# Mutating a nanobody against a bacterial FeoA-like protein

The target is a bacterial ferrous iron transporter FeoA-like domain-containing protein.

Target sequence: MVSLVEIKVGQRVEILDFIDSTVSRFFSCFGIEKGQQITCIAKPGPVIIQRNQQEIAVGRDLSKQIYVKVI

Starting nanobody, numbered sequentially along the chain: QVQLQESGGGLVQTGGSLRLSCKASGRTSSINYMAWSRQAPGKQREFVASIRRSDGRTYYSGSVKGRFTVSRDNAKETVYLQMNDLKPEDSAVYYCAASRYLVIGDYTGGGVYWGRGTQVTVSS

Computed backbone of the complex, before any changes:
Amino acid sequence: MVSLVEIKVGQRVEILDFIDSTVSRFFSCFGIEKGQQITCIAKPGPVIIQRNQQEIAVGRDLSKQIYVKVI
Amino acid sequence: QVQLQESGGGLVQTGGSLRLSCKASGRTSSINYMAWSRQAPGKQREFVASIRRSDGRTYYSGSVKGRFTVSRDNAKETVYLQMNDLKPEDSAVYYCAASRYLVIGDYTGGGVYWGRGTQVTVSS
């Protein structure tokens, strides 16, 4: 289990958990929830993830608060 | 490159309303999202609301959902934030952002343009 900030460009991951319920509710506002699969498409500072047709820039500090597994 | 200018901030009483504007100029054709973030003294900048340029889809943080409305005037290259039922905890510098990506959380780095901010102060 690693945090989102640690993944590399090109890796596909499954969201496992969030650091706490406040962070979980925050991400749920964007449709980002446990069990979803996402791909890291770039890391120009933030982690740029792709879910379906949506590209989302997640800041480095916030990326440390999402736990994932590489799949 | 894109330049952003916020306006509309000010002092308002609890329960009041304000409307912020952010005008974009420069090379805006690559911009897919415009967003509002805010930073209170001693806190990290936090996401408030965003709007997608192509279809107007909106995104809100839980703390402002139902009270704030983001909208866009494509002809004027302007995004608005209508803030209703304002509370003292809404006091912050509000920043406009323009980006290719849906920006969430605080960050600095490539792909995002930021304005200089406009102060909103909500008195009790």
């Amino acid at each position: 289990m690693v945090s989102l900030v640690e993944i590399k460009v090109g890796q596909r991951v499954e969201i496992l958990d969030f650091i706490d319920s406040t962070v979980s509710r925050f991400f749920s506002c964007f449709g980002i929830e446990k069990g979803q699969q996402i791909t890291c498409i770039a890391k120009p500072g933030p982690v740029i993830i792709q879910r379906n047709q949506q590209e989302i820039a997640v800041g480095r500090d916030l990326s440390k608060q999402i736990y994932v597994k590489v799949i | 490159q894109v330049q952003l200018q916020e306006s509309g901030g000010g002092l308002v009483q609890t329960g009041g309303s304000l409307r912020l504007s952010c005008k974009a100029s420069g090379r805006t054709s690559s911009i897919n999202y415009m967003a509002w973030s805010r930073q209170a003294p001693g806190k990290q900048r936090e996401f408030v609301a965003s709007i997608r340029r192509s279809d107007g889809r909106t995104y809100y943080s839980g703390s402002v959902k139902g009270r704030f409305t983001v909208s866009r005037d494509n002809a004027k290259e302007t995004v608005y934030l209508q803030m209703n039922d304002l509370k003292p905890e809404d006091s912050a510098v509000y920043y406009c952002a323009a980006s290719r990506y849906l920006v969430i959380g605080d960050y600095t780095g490539g792909g995002v343009y930021w304005g200089r901010g406009t102060q909103v102060t909500v008195s009790s």

Every structure and every verdict on binding here comes from computation, not from experiment.

## D106→H/Y107→F

Both mutations lie in the nanobody's CDR3. The starting design has no reliable placement on the target, so neither old residue has known contacts.

The mutant outperforms it in silico by a wide margin and becomes the current lead. F107 rests against target P46, A57 and G59, while H106 makes no lasting contact. Dropping the hydroxyl may suit this nonpolar patch, and removing the negative charge may also help, but the two effects cannot be separated.

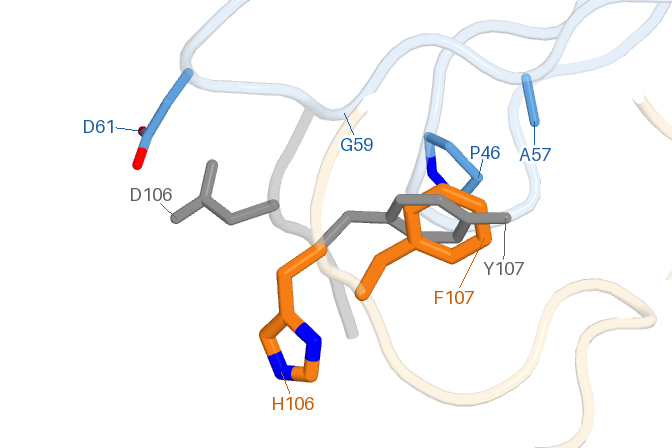
D106→H/Y107→F near target P46, A57, G59 and D61, with old side chains gray, new ones orange and target residues blue. Here and below, any dashes link polar atoms that lie close in one sampled model; the text follows the consensus of the predictions, so the two can differ.

## L102→V

In CDR3, L102 nestles against target F30 and I56, and its backbone hydrogen-bonds to that of target E55 and A57.

Valine underperforms badly in silico, and the complex can no longer be placed reliably. Branching right beside the backbone, it probably cannot fill the space as leucine does.

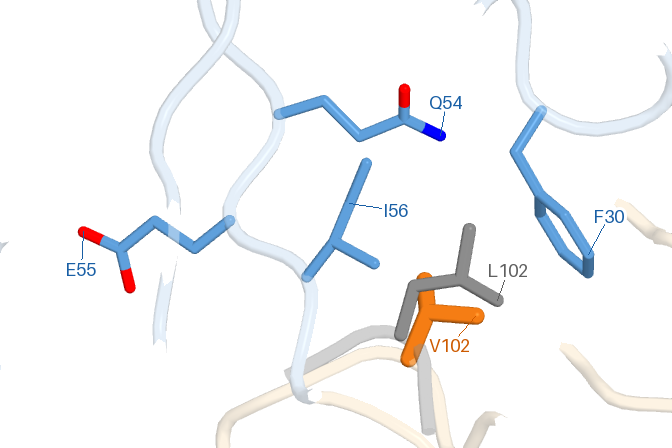
L102→V with target F30, Q54, E55 and I56.

## Y59→Q

Y59, in CDR2, lies against target F30 and hydrogen-bonds to target Q54.

This mutant falls far short of the current lead in silico. Q59 only grazes those residues, and nanobody Y33 also loses its hydrogen bond to Q54. Glutamine is polar, but apparently cannot reproduce tyrosine's pairing of a flat ring with a well-placed hydroxyl.

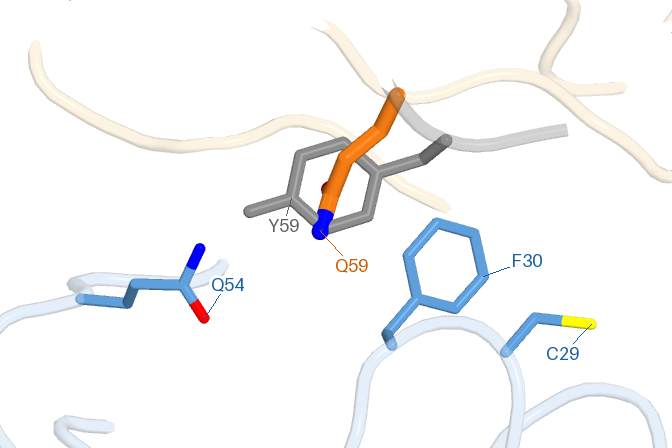
Y59→Q with target C29, F30 and Q54.

## Y101→R

CDR3 residue Y101 leans on I48, E55 and A57 in the target's strands.

Arginine strongly outperforms tyrosine in silico, making this mutant the current lead. R101 still presses against I48 and E55, and now forms a salt bridge with E55. The charge pairing likely outweighs the packing lost between position 101 and A57, and between nanobody I104 and target V58.

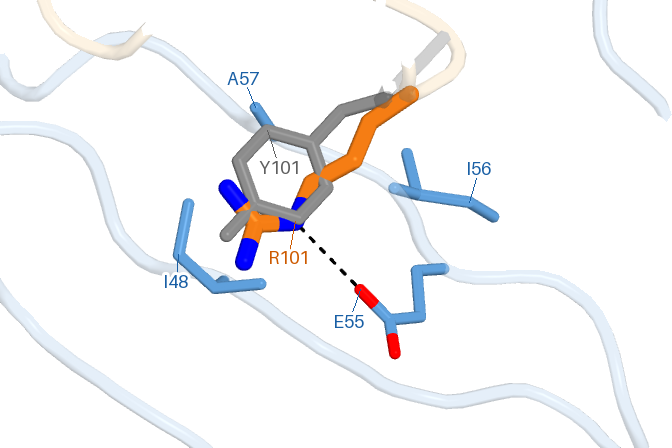
Y101→R with target I48, E55, I56 and A57.

## I104→M

I104, in CDR3, sits among target F26, F27, F30 and I56, with backbone hydrogen bonds to target A57 and G59.

The mutant underperforms heavily in silico. M104 keeps these contacts and even reaches target I32, but nanobody Y59 loses its hydrogen bond to target Q54. The local contacts do not explain the drop; the longer, more flexible chain may shift the overall fit.

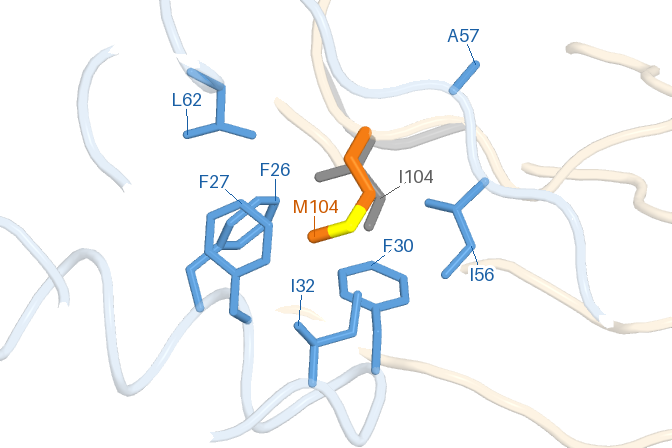
I104→M with target F26, F27, F30, I32, I56, A57 and L62.

## G105→K

G105, next along CDR3, only brushes target L62.

With lysine, the design greatly underperforms the current lead in silico and has no dependable binding mode. There may be no room for a side chain, or the loop may need a backbone bend that glycine adopts most easily.

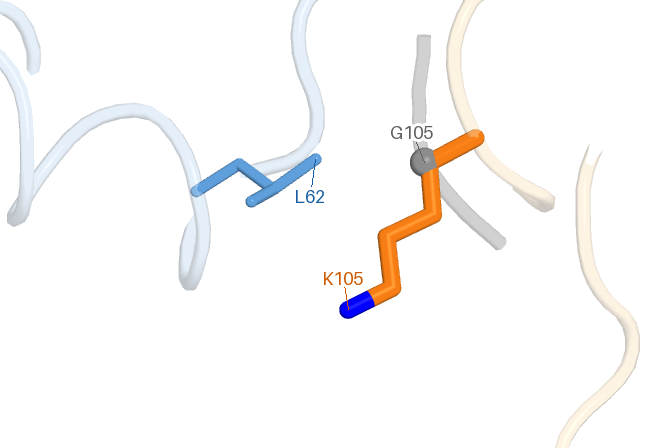
G105→K beside target L62.

## I104→A

This mutation trims the isoleucine that contacts target F26, F27, F30 and I56 down to a methyl group.

In silico, the mutant underperforms by a large margin, and no convincing complex emerges. Alanine probably leaves the hydrophobic pocket underfilled.

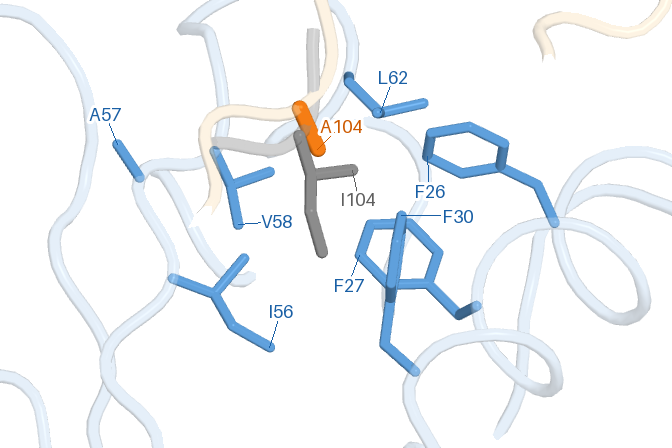
I104→A with target F26, F27, F30, I56, A57, V58 and L62.

## G110→L

G110, farther along CDR3, has no persistent contact with the target.

Leucine plainly outperforms glycine in silico, and this mutant takes over as the current lead. L110 settles onto P44 and P46 in a target loop. Proline rings offer a nonpolar surface, and covering it likely extends the interface.

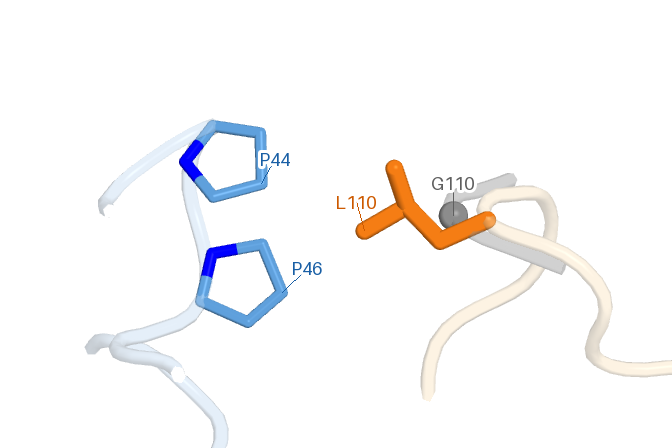
G110→L with target P44 and P46.

## G105→V

Valine replaces the nanobody glycine that skims target L62.

The result is severe underperformance in silico, with no trustworthy placement. A hydrophobic side chain does not rescue what lysine disrupted, which suggests a constraint of space or backbone shape rather than charge.

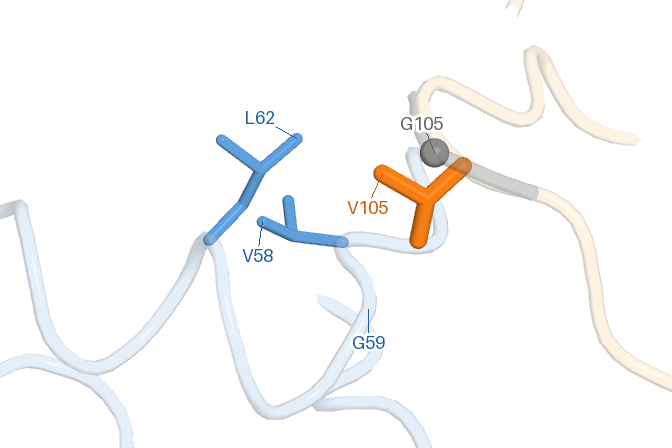
G105→V with target V58, G59 and L62.

## L102→I

The nanobody leucine that contacts target F30 and I56 is exchanged for its isomer.

The mutant substantially underperforms in silico, and its position on the target becomes uncertain. Size and hydrophobicity barely change, so shape is the likely cause: like valine, isoleucine branches at the β-carbon.

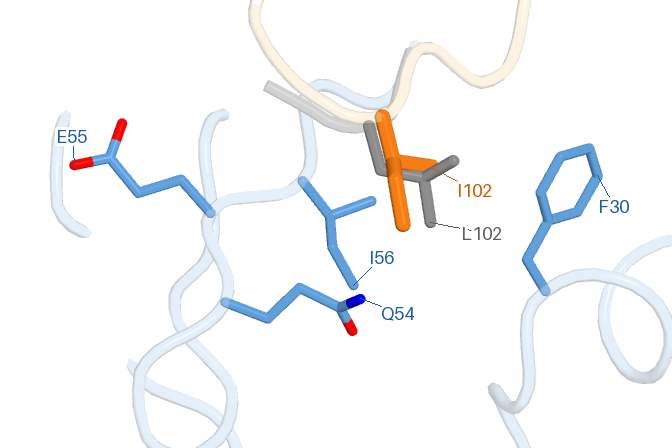
L102→I with target F30, Q54, E55 and I56.

## R52→K

R52, in CDR2, makes only glancing contact with target Q54.

The mutant performs about level with the current lead in silico and is not carried forward. K52 has no stable target contact. The swap preserves the charge at a peripheral position, so probably little is at stake.

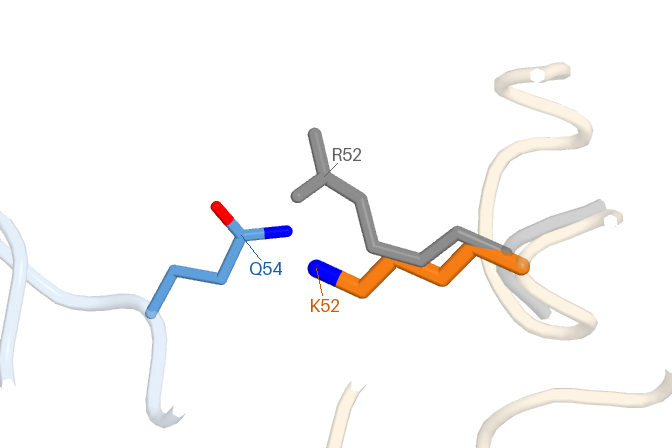
R52→K near target Q54.

## L102→I/I104→Y

Both mutations affect CDR3 residues that contact target F30 and I56, with I104 also touching F26 and F27.

Together they underperform drastically in silico, leaving no credible binding mode. Tyrosine may be too bulky for the pocket, but L102→I causes such a loss alone, so tyrosine's effect is unknown.

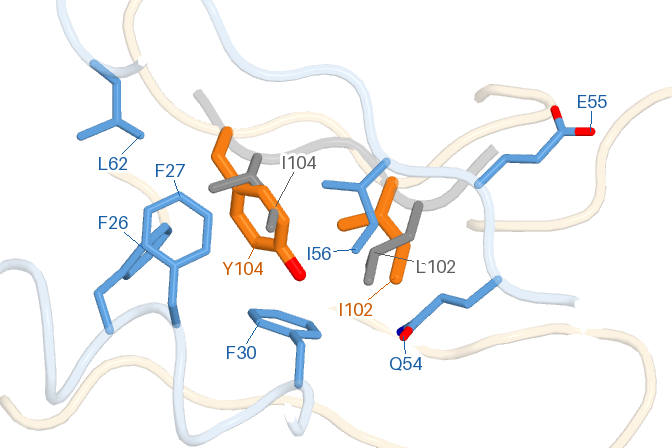
L102→I/I104→Y with target F26, F27, F30, Q54, E55, I56 and L62.

## Y59→W

A larger aromatic replaces the nanobody tyrosine that touches target F30 and hydrogen-bonds to Q54.

Tryptophan underperforms tyrosine by a wide margin in silico. W59 still lies against F30, but the hydrogen bond is gone. Taken with the glutamine mutant, this suggests that the site needs both tyrosine's ring and its hydroxyl.

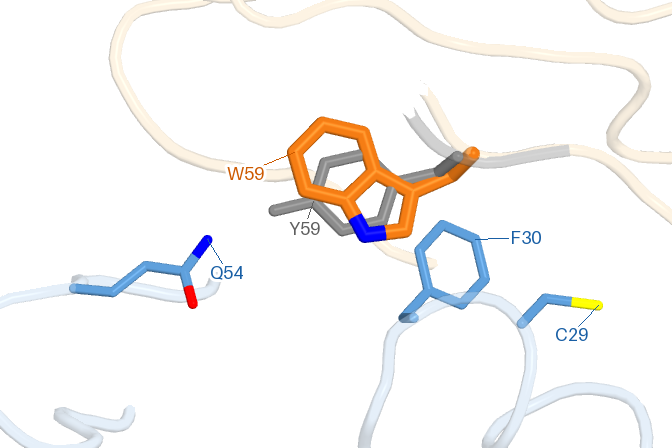
Y59→W with target C29, F30 and Q54.

## L102→T

Threonine brings a small, polar side chain to the nanobody position where leucine meets target F30 and I56.

This mutant also underperforms sharply in silico, without a reliable placement. All three replacements at 102 are β-branched, which points to a need for leucine's shape. Threonine's hydroxyl may add a further penalty in these nonpolar surroundings.

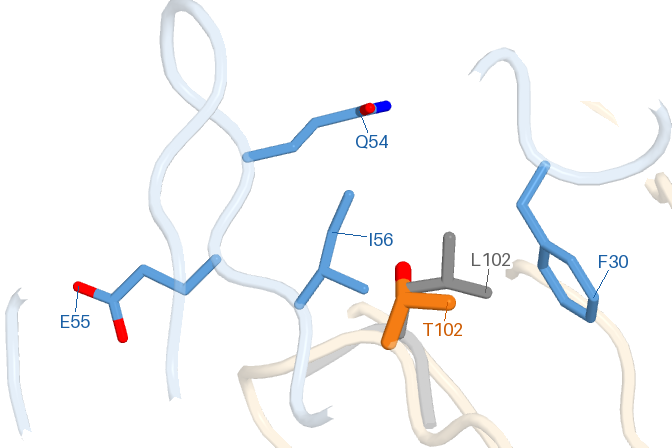
L102→T with target F30, Q54, E55 and I56.

## I104→K/G105→V

Lysine replaces the nanobody isoleucine held by target F26, F27, F30 and I56, and valine replaces the glycine near target L62.

The pair greatly underperforms in silico and yields no well-defined complex. Burying a charge among phenylalanines should be costly, but G105→V is disruptive by itself, so lysine's share cannot be judged.

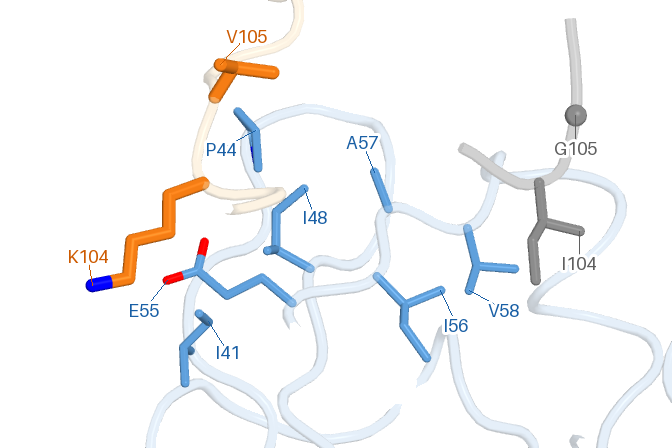
I104→K/G105→V laid onto the earlier design's pose, with target I41, P44, I48, E55, I56, A57 and V58.

## G105→T/F107→Y

In the current lead, G105 lightly contacts target L62, and F107 covers target P46, A57 and G59. The second mutation restores the starting tyrosine.

In silico, the mutant underperforms by a long way, and its placement is unresolved. Since lysine and valine at 105 each do similar damage, threonine could be enough to explain this, and the tyrosine hydroxyl's role stays open.

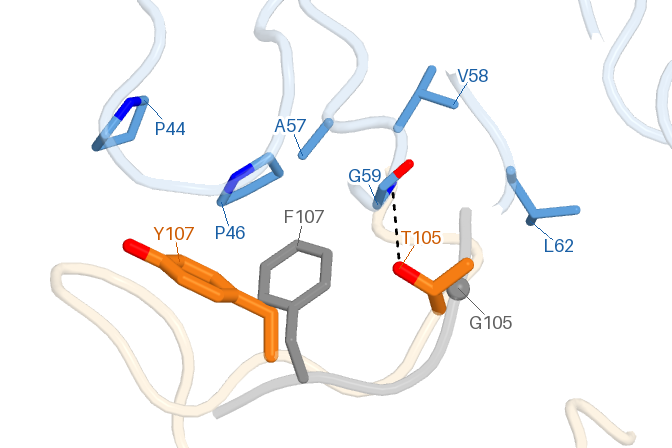
G105→T/F107→Y with target P44, P46, A57, V58, G59 and L62.

## The resulting design

The best design carries Y101→R/D106→H/Y107→F/G110→L. It far outperforms the starting nanobody in silico and has a confidently predicted interface, though whether it really binds is unknown.

Its sequence: QVQLQESGGGLVQTGGSLRLSCKASGRTSSINYMAWSRQAPGKQREFVASIRRSDGRTYYSGSVKGRFTVSRDNAKETVYLQMNDLKPEDSAVYYCAASRRLVIGHFTGLGVYWGRGTQVTVSS

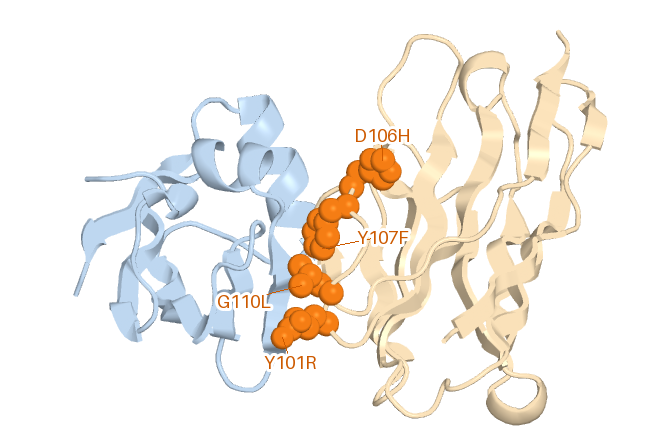
The whole final complex, with the target pale blue, the nanobody pale orange and side chains that differ from the start as orange spheres.

## What this target wants from a binder

The predictions favor a CDR3 that pairs its backbone with target E55, A57 and G59 while setting closely fitted hydrophobic side chains against target I56 and the helix bearing F26, F27 and F30. That means leucine at 102 and isoleucine at 104, followed by glycine at 105.

Around this core, they favor positive charge facing target E55, supplied by nanobody R100 and R101. They also favor nonpolar cover for the target's proline loop, with F107 on P46, A57 and G59, and L110 on P44 and P46. The support for F107 is less direct, because it arrives together with H106.

Outside CDR3, the modelled interface uses nanobody Y59 to contact target F30 and hydrogen-bond to Q54. Nanobody Y33 also bonds to Q54, and framework F47 lies against target C29 and F30, although neither is mutated here. Nanobody position 52 accepts arginine or lysine.

The predictions argue against β-branched residues at 102, a smaller or longer side chain at 104, adding a side chain at 105, and trading away tyrosine at 59. Predicted binding gains come from positions around the hydrophobic core, while even conservative mutations within it are costly.